# Designing a minibinder against EIICBA-Mtl

The target is EIICBA-Mtl from Eubacteriales.

Target sequence: METIGLYTNQTLLLTGAEAKNEEEIIRLLAGKALEQGLIEPEFITAVLAREKEYPTGLPTAVPIAIPHIHDGCLKSFFSMAVLKEPVSFKCMGDPDETVDAPLVFLFGITDPSYQTAVLKKFSTIFQDEEVLQRLKDMTDPEELMHQMKELLDTYLVTE

Starting binder: GEKEKRIRIKESIVAMYKHYHLGFKEWAEKNGLSEEHPLVRRKNKEYDDLIKEMTKQVKEVKNQ

Modelled complex:
């Protein structure tokens, strides 16, 4: 029976991450997923191309980016990075603007039937300044994992 | 100000829902699922509802 959540684990949640641009941070996060058998190499090519065509920067109270794709995804998951220095992303829906995102969430989706419930949950998180600031200030991957468990509750799969 | 910032954030969430909806439609096409397929009809309605609700919230903020 399929769950309506996204898989993650502590090694997919990075603190103090460093990257020069959006391609580098997407490759870093996807590389962790590839090592764990969550994606095929096609995913990396596809998500980089998708970000260029449909940028995912959001001008939330703490800016974020949410690169996502379903091509080459073997298990629905998310990975995230708290960046040591923000990385510039073009804004979703407004490609003439950019945000300097200290938080990047990479999403892989295999089953679009459950995507909307989880997406709604994340949209609530993304609109909450206090939550975003708390995530931005994380330096310990174990604490970050604990915080994400609390925020996502039943929408998080850790097995 | 704060009002405009809230509007921008909510409009970005609308864009997010539209982008994910487009991704679903592309997936359905690749898998040979027509717009009449029960899964496609259900998911299209779910996205339409999410977009409608967030668009309503944008209007509410603009009217404050």
């Amino acid at each position: 029976m399929e769950t309506i959540g996204l898989y993650t684990n502590q090694t997919l949640l990075l603190t103090g991450a460093e990257a020069k641009n959006e391609e580098e941070i997407i490759r870093l996060l996807a590389g962790k997923a590839l090592e764990q058998g969550l994606i095929e190499p096609e995913f990396i090519t596809a998500v980089l191309a998708r970000e260029k065509e449909y940028p995912t920067g959001l001008p939330t109270a703490v800016p974020i980016a949410i690169p996502h794709i379903h091509d080459g995804c073997l298990k629905s998951f998310f990975s995230m990075a708290v960046l040591k220095e923000p990385v510039s992303f073009k804004c979703m829906g407004d490609p003439d603007e950019t945000v300097d995102a200290p938080l990047v969430f990479l999403f892989g989706i295999t089953d679009p039937s459950y995507q909307t419930a989880v997406l709604k949950k994340f949209s609530t998180i993304f609109q909450d300044e206090e939550v975003l600031q708390r995530l931005k200030d994380m330096t310990d991957p174990e604490e970050l994992m604990h915080q994400m468990k609390e925020l996502l509750d039943t929408y998080l799969v850790t097995e | 100000g704060e009002k405009e910032k809230r509007i921008r954030i909510k409009e970005s969430i609308v864009a997010m829902y539209k982008h994910y909806h487009l991704g679903f439609k592309e997936w359905a096409e690749k898998n040979g699922l027509s717009e009449e397929h029960p899964l496609v009809r259900r998911k299209n309605k779910e996205y339409d509802d999410l977009i409608k609700e967030m668009t309503k919230q944008v209007k509410e903020v603009k009217n404050q």

All structures and binding effects described here are computed predictions, not measurements.

## Glu26Pro

What does proline do in the binder's first helix?

Result: Predicted affinity falls. Glu26 forms a salt bridge with target Arg50, whereas Pro26 has no lasting contact. Proline also lacks the backbone NH that a helix needs, so helix strain is a plausible cause. The starting design remains the current lead.

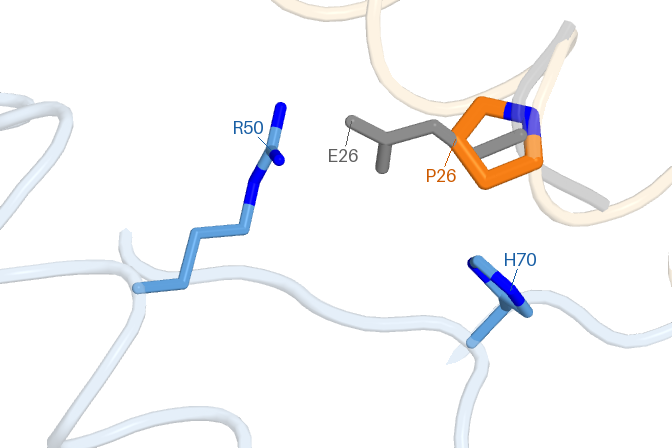
Glu26Pro near target Arg50 and His70, with the old side chain gray, the new one orange and target residues blue. These views use one predicted model apiece and draw its polar contacts as dashes; the text follows the consensus of the predictions, so the two can differ.

## His19Gln

How does glutamine compare with histidine in the same helix?

Result: The replacement is predicted to strengthen binding and is carried forward. His19 rests against target Tyr54 and Met92. Gln19 keeps both, adds target His68 and hydrogen-bonds to the Tyr54 backbone. Its flexible amide probably suits these loops better than a ring does.

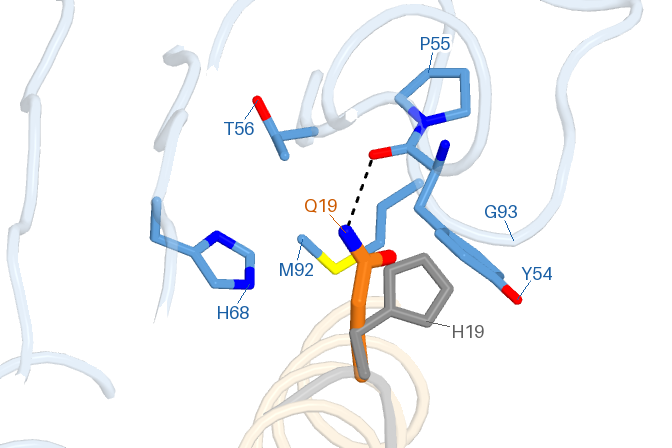
His19Gln with target Tyr54, Pro55, His68 and Met92.

## Met16Phe, Lys43Met and Met54Gln

What happens when both helices change together?

Result: The calculation favors this candidate, which becomes the current lead. Phe16 keeps methionine's contacts with target Ile66, Met92, Leu119 and Phe126, a hydrophobic patch that should suit a ring, but loses Ser123. Met43 trades lysine's hydrogen bonds to the backbone of target Pro112 and Ser113 for packing that extends to Thr116. Binder position 54 only grazes target Gln127 either way. No single replacement can be credited.

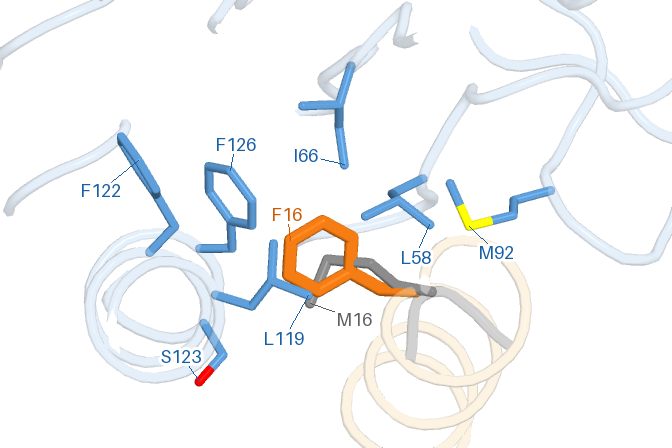
Met16Phe among target Ile66, Met92, Leu119 and Phe126.

## Glu26Gln, Lys30Leu and Tyr47Arg

Can the binder give up two charges and swap a ring for arginine?

Result: Predicted affinity falls sharply. Gln26 hydrogen-bonds to target Arg50 and Tyr54 in place of the salt bridge, and Leu30 loses lysine's pairing with target Asp71. Tyr47 hydrogen-bonds to target Gln115 and lies against Thr116 and Leu119, while Arg47 holds none of these. The losses at binder positions 30 and 47 are the likeliest causes.

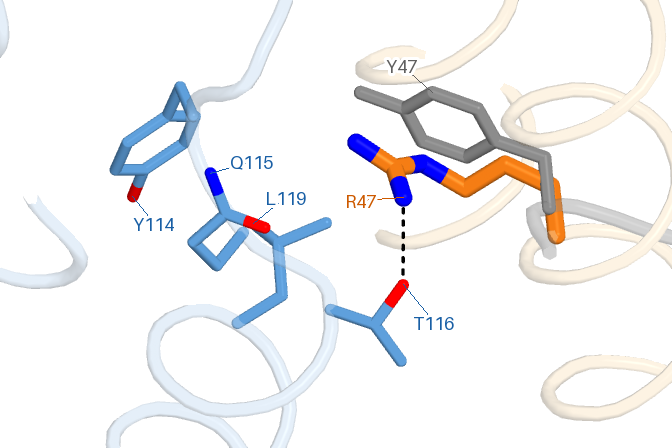
Tyr47Arg beside target Gln115, Thr116 and Leu119.

## Lys30Glu, Leu39Met and Arg42Glu

How do two charge reversals and a methionine fare?

Result: This candidate is computed to be unfavorable. Glu30 hydrogen-bonds to target His70 but puts a negative charge beside Asp71, where lysine offers a positive one. Met39 meets target Ser113 as leucine does, and Glu42 loses arginine's faint touch there. Repulsion from Asp71 is a reasonable, though untested, explanation.

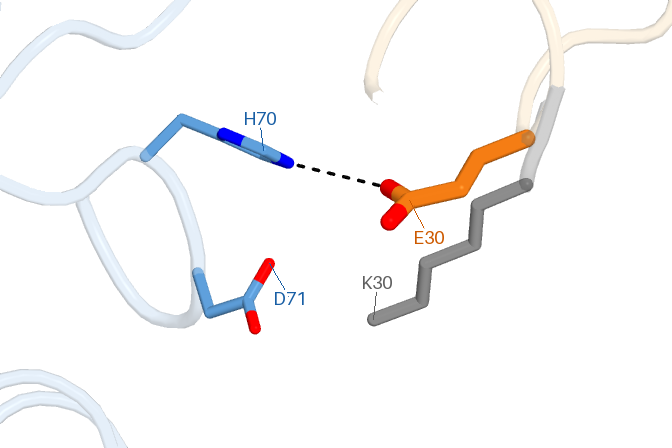
Lys30Glu with target His70 and Asp71.

## Ala15Ile, Gln19Val and Gln54Leu

What comes of making three side chains more hydrophobic?

Result: Predicted affinity holds roughly steady, so the current lead stays. Ile15 adds target Gly93 to alanine's contact with Met92. Val19 keeps only target Tyr54 and cannot make glutamine's side-chain hydrogen bonds. Leu54 still just brushes target Gln127. Gains and losses may cancel.

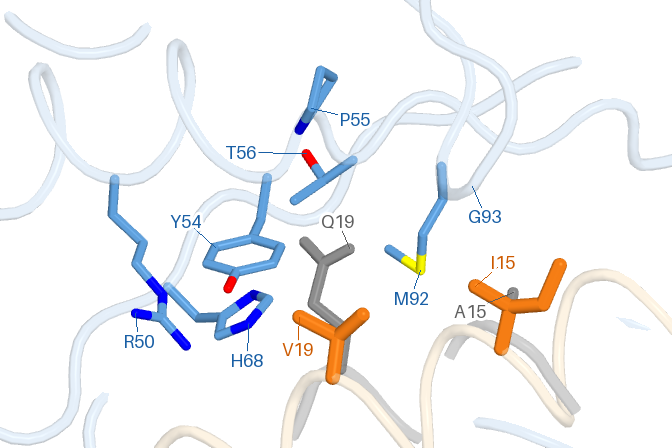
Gln19Val and Ala15Ile near target Tyr54, His68, Met92 and Gly93.

## Phe16Trp, Gln19Asn and Leu22Lys

What about a larger ring, a shorter amide and a new charge in the first helix?

Result: The set is predicted to be harmless, but it is not kept. Trp16 retains phenylalanine's partners and adds target Phe107, Phe122 and Ser123. Asn19 loses the hydrogen bonds to the target backbone and touches only Met92. Lys22 leans on target Tyr54 as leucine does. Broader packing may offset the amide's shorter reach.

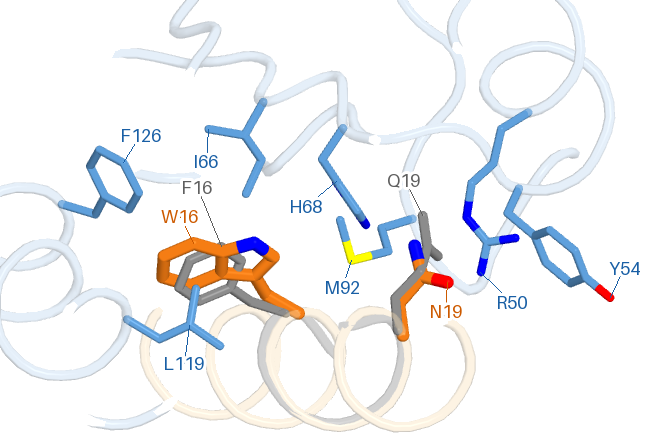
Phe16Trp and Gln19Asn with target Tyr54, Ile66, Met92, Leu119 and Phe126.

## Glu26Ala

What if this glutamate is trimmed to alanine?

Result: The calculation is essentially indifferent, and the current lead stays. The salt bridge to target Arg50 disappears, while the binder's Gln19 backbone gains a hydrogen bond to that arginine. The bridge thus looks dispensable. Since alanine suits helices, this supports blaming proline's earlier cost on the backbone.

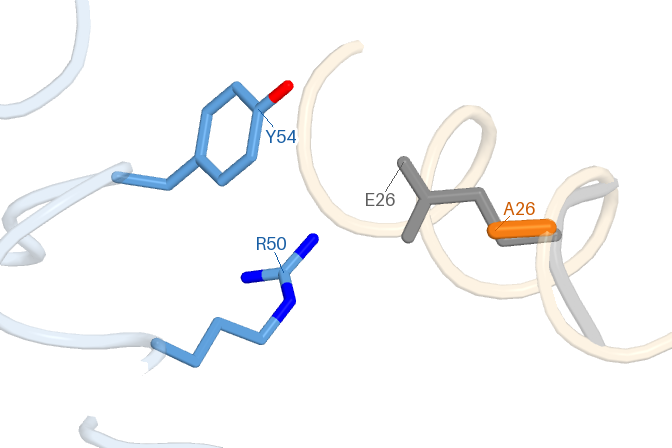
Glu26Ala near target Arg50 and Tyr54.

## Leu39Thr

How does a small polar residue do here in the second helix?

Result: Predicted binding hardly changes, and Leu39 is retained. Leucine rests on target Ser113, which threonine scarcely reaches. That contact probably contributes little.

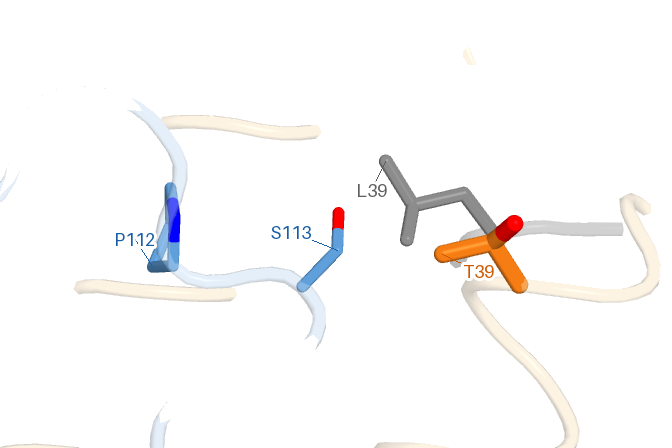
Leu39Thr beside target Pro112 and Ser113.

## Arg8Met

Does the charge near the start of the first helix matter?

Result: The replacement is computed to be neutral and is not adopted. Both side chains lie against target Pro59, suggesting that the contact uses arginine's hydrocarbon stem rather than its charge.

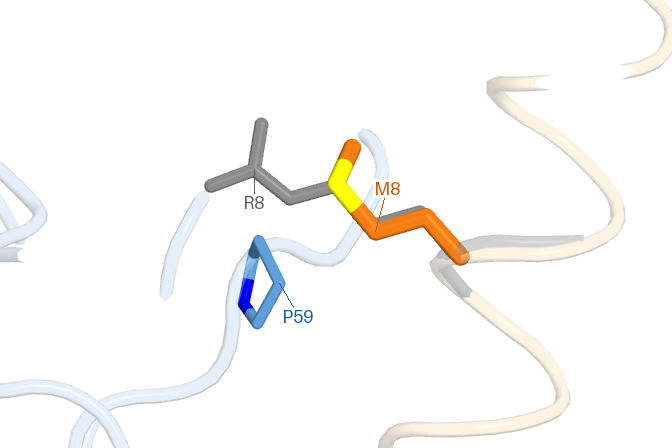
Arg8Met with target Pro59.

## Lys10Val, Ile13Val and Tyr47Gln

What follows from three smaller side chains?

Result: The calculation strongly disfavors this candidate. Val10 loses lysine's hydrogen bond to target Gln127, while Val13 keeps isoleucine's contacts with Ser123 and Gln127. Gln47 only skims target Gln115 and Thr116, where tyrosine is well seated. Both candidates lacking Tyr47 fare badly, which implicates that residue without isolating it.

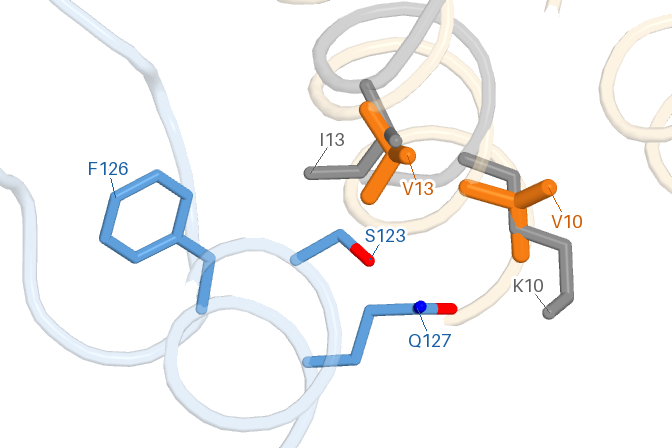
Ile13Val and Lys10Val near target Ser123, Phe126 and Gln127.

## Lys10Tyr, Phe16Lys and Gln19Ile

What if the first helix has its ring and its lysine in opposite places, plus an isoleucine?

Result: Predicted affinity drops steeply. The model finds no reliable placement for the binder, so new contacts cannot be read. Lys16 would bring a charge into the hydrophobic patch around target Ile66 and Phe126, a likely problem. The side-chain hydrogen bonds of binder Lys10 and Gln19 would also go.

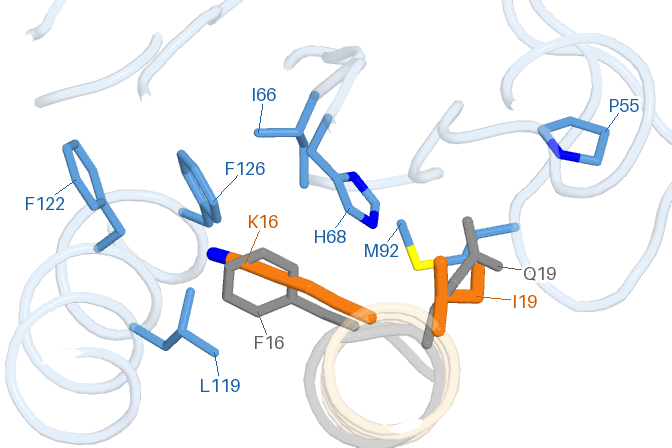
Phe16Lys and Gln19Ile, laid onto the earlier design's pose, with target Pro55, Ile66, Met92 and Phe126.

## Ile13Glu, Phe16Ala and Tyr20Arg

How does the first helix respond to two new charges and an alanine?

Result: These replacements are predicted to be very harmful, and the binder's position is too uncertain to interpret. In the current lead, Ile13 meets target Ser123 and Gln127, Phe16 fills the hydrophobic patch, and Tyr20 contacts target His68, His70, Phe107 and Leu119. Shrinking the middle residue and charging the others probably dismantles the interface's core.

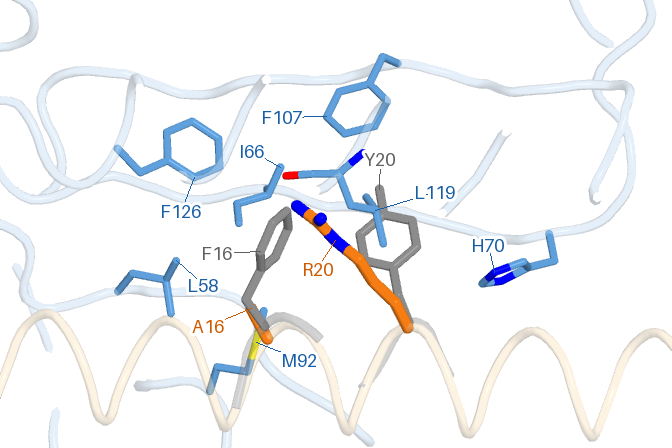
Tyr20Arg and Phe16Ala, laid onto the earlier design's pose, with target Ile66, His70, Phe107 and Leu119.

## Tyr17Ile, Glu26Ala and Met43Phe

Can one helix lose a ring and a charge while the other gains a ring?

Result: The candidate is predicted to weaken binding greatly, and the binder shifts on the target. Ile17 keeps target Leu119 but loses tyrosine's packing and hydrogen bond with Ser123. Phe43 keeps target Pro112 but exchanges Ser113 and Thr116 for Gln115. Glu26Ala alone is computed to be neutral, so suspicion falls on the other two.

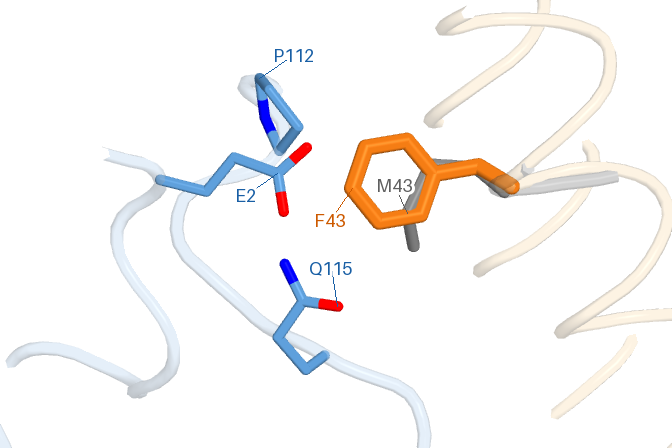
Met43Phe with target Pro112 and Gln115, the old binder laid onto the new pose.

## Tyr20Lys

Can lysine stand in for this first-helix tyrosine?

Result: The replacement is disfavored by the calculation. Lys20 still reaches target His68 and Leu119, but contact with Phe107 and His70 is lost, including a backbone hydrogen bond to the latter. A slim, charged chain seems a poor substitute for a ring among these largely aromatic neighbors.

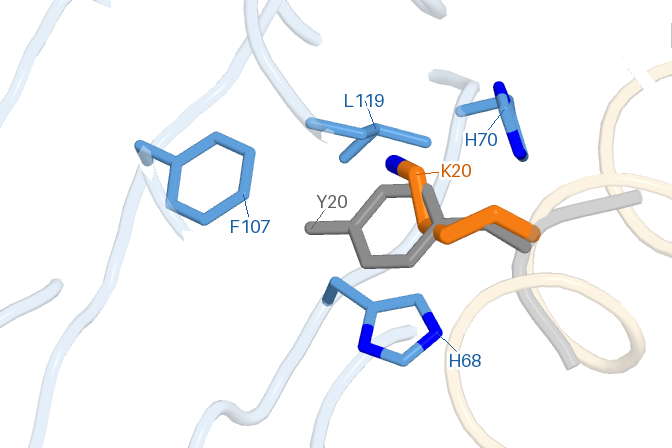
Tyr20Lys among target His68, His70, Phe107 and Leu119.

## Glu46Gln

What does neutralizing this second-helix glutamate do?

Result: Predicted affinity stays about level, and Glu46 is retained. Both side chains touch target Thr116 and hydrogen-bond to it, so the charge appears unnecessary.

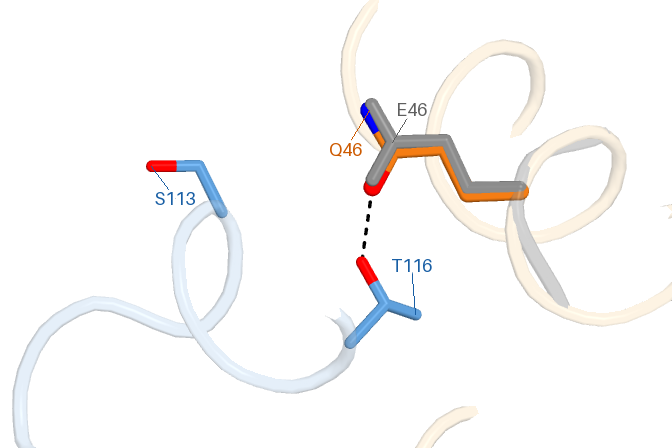
Glu46Gln near target Ser113 and Thr116.

## The best design and what the target wants

The best design carries His19Gln, Met16Phe, Lys43Met and Met54Gln. It is predicted to bind far better than the starting binder, with a confidently modelled interface.

Final sequence: GEKEKRIRIKESIVAFYKQYHLGFKEWAEKNGLSEEHPLVRRMNKEYDDLIKEQTKQVKEVKNQ

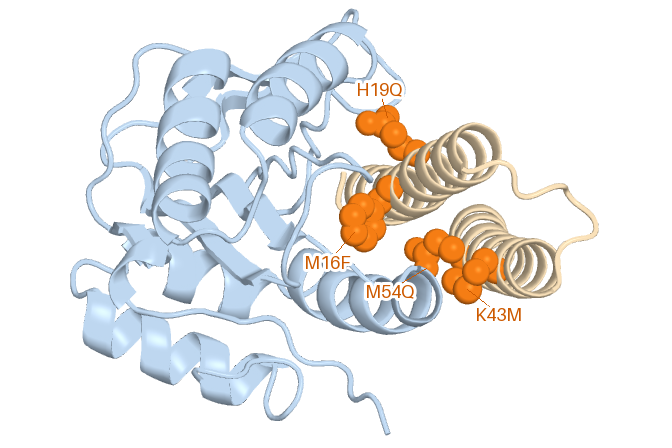
The final complex, with the target pale blue, the binder pale orange and the side chains that differ from the start as orange spheres.

The predictions favor a large hydrophobic side chain at binder position 16, facing target Ile66, Met92, Leu119 and Phe126, and a tyrosine ring at position 20, facing target His68, His70 and Phe107. Glutamine is preferred to histidine at binder position 19, where it reaches the target's Tyr54 and Pro55 backbone, although valine and asparagine are tolerated alongside other replacements.

Evidence from combined replacements also favors keeping binder Tyr17 against target Ser123, Tyr47 against target Gln115 and Thr116, Met43 against target Pro112, and a positive charge at binder position 30 opposite target Asp71. Binder positions 8, 26, 39 and 46 look more forgiving.

The predictions argue against proline within the first helix, a negative charge beside target Asp71, and small or charged side chains in place of the binder's interface rings.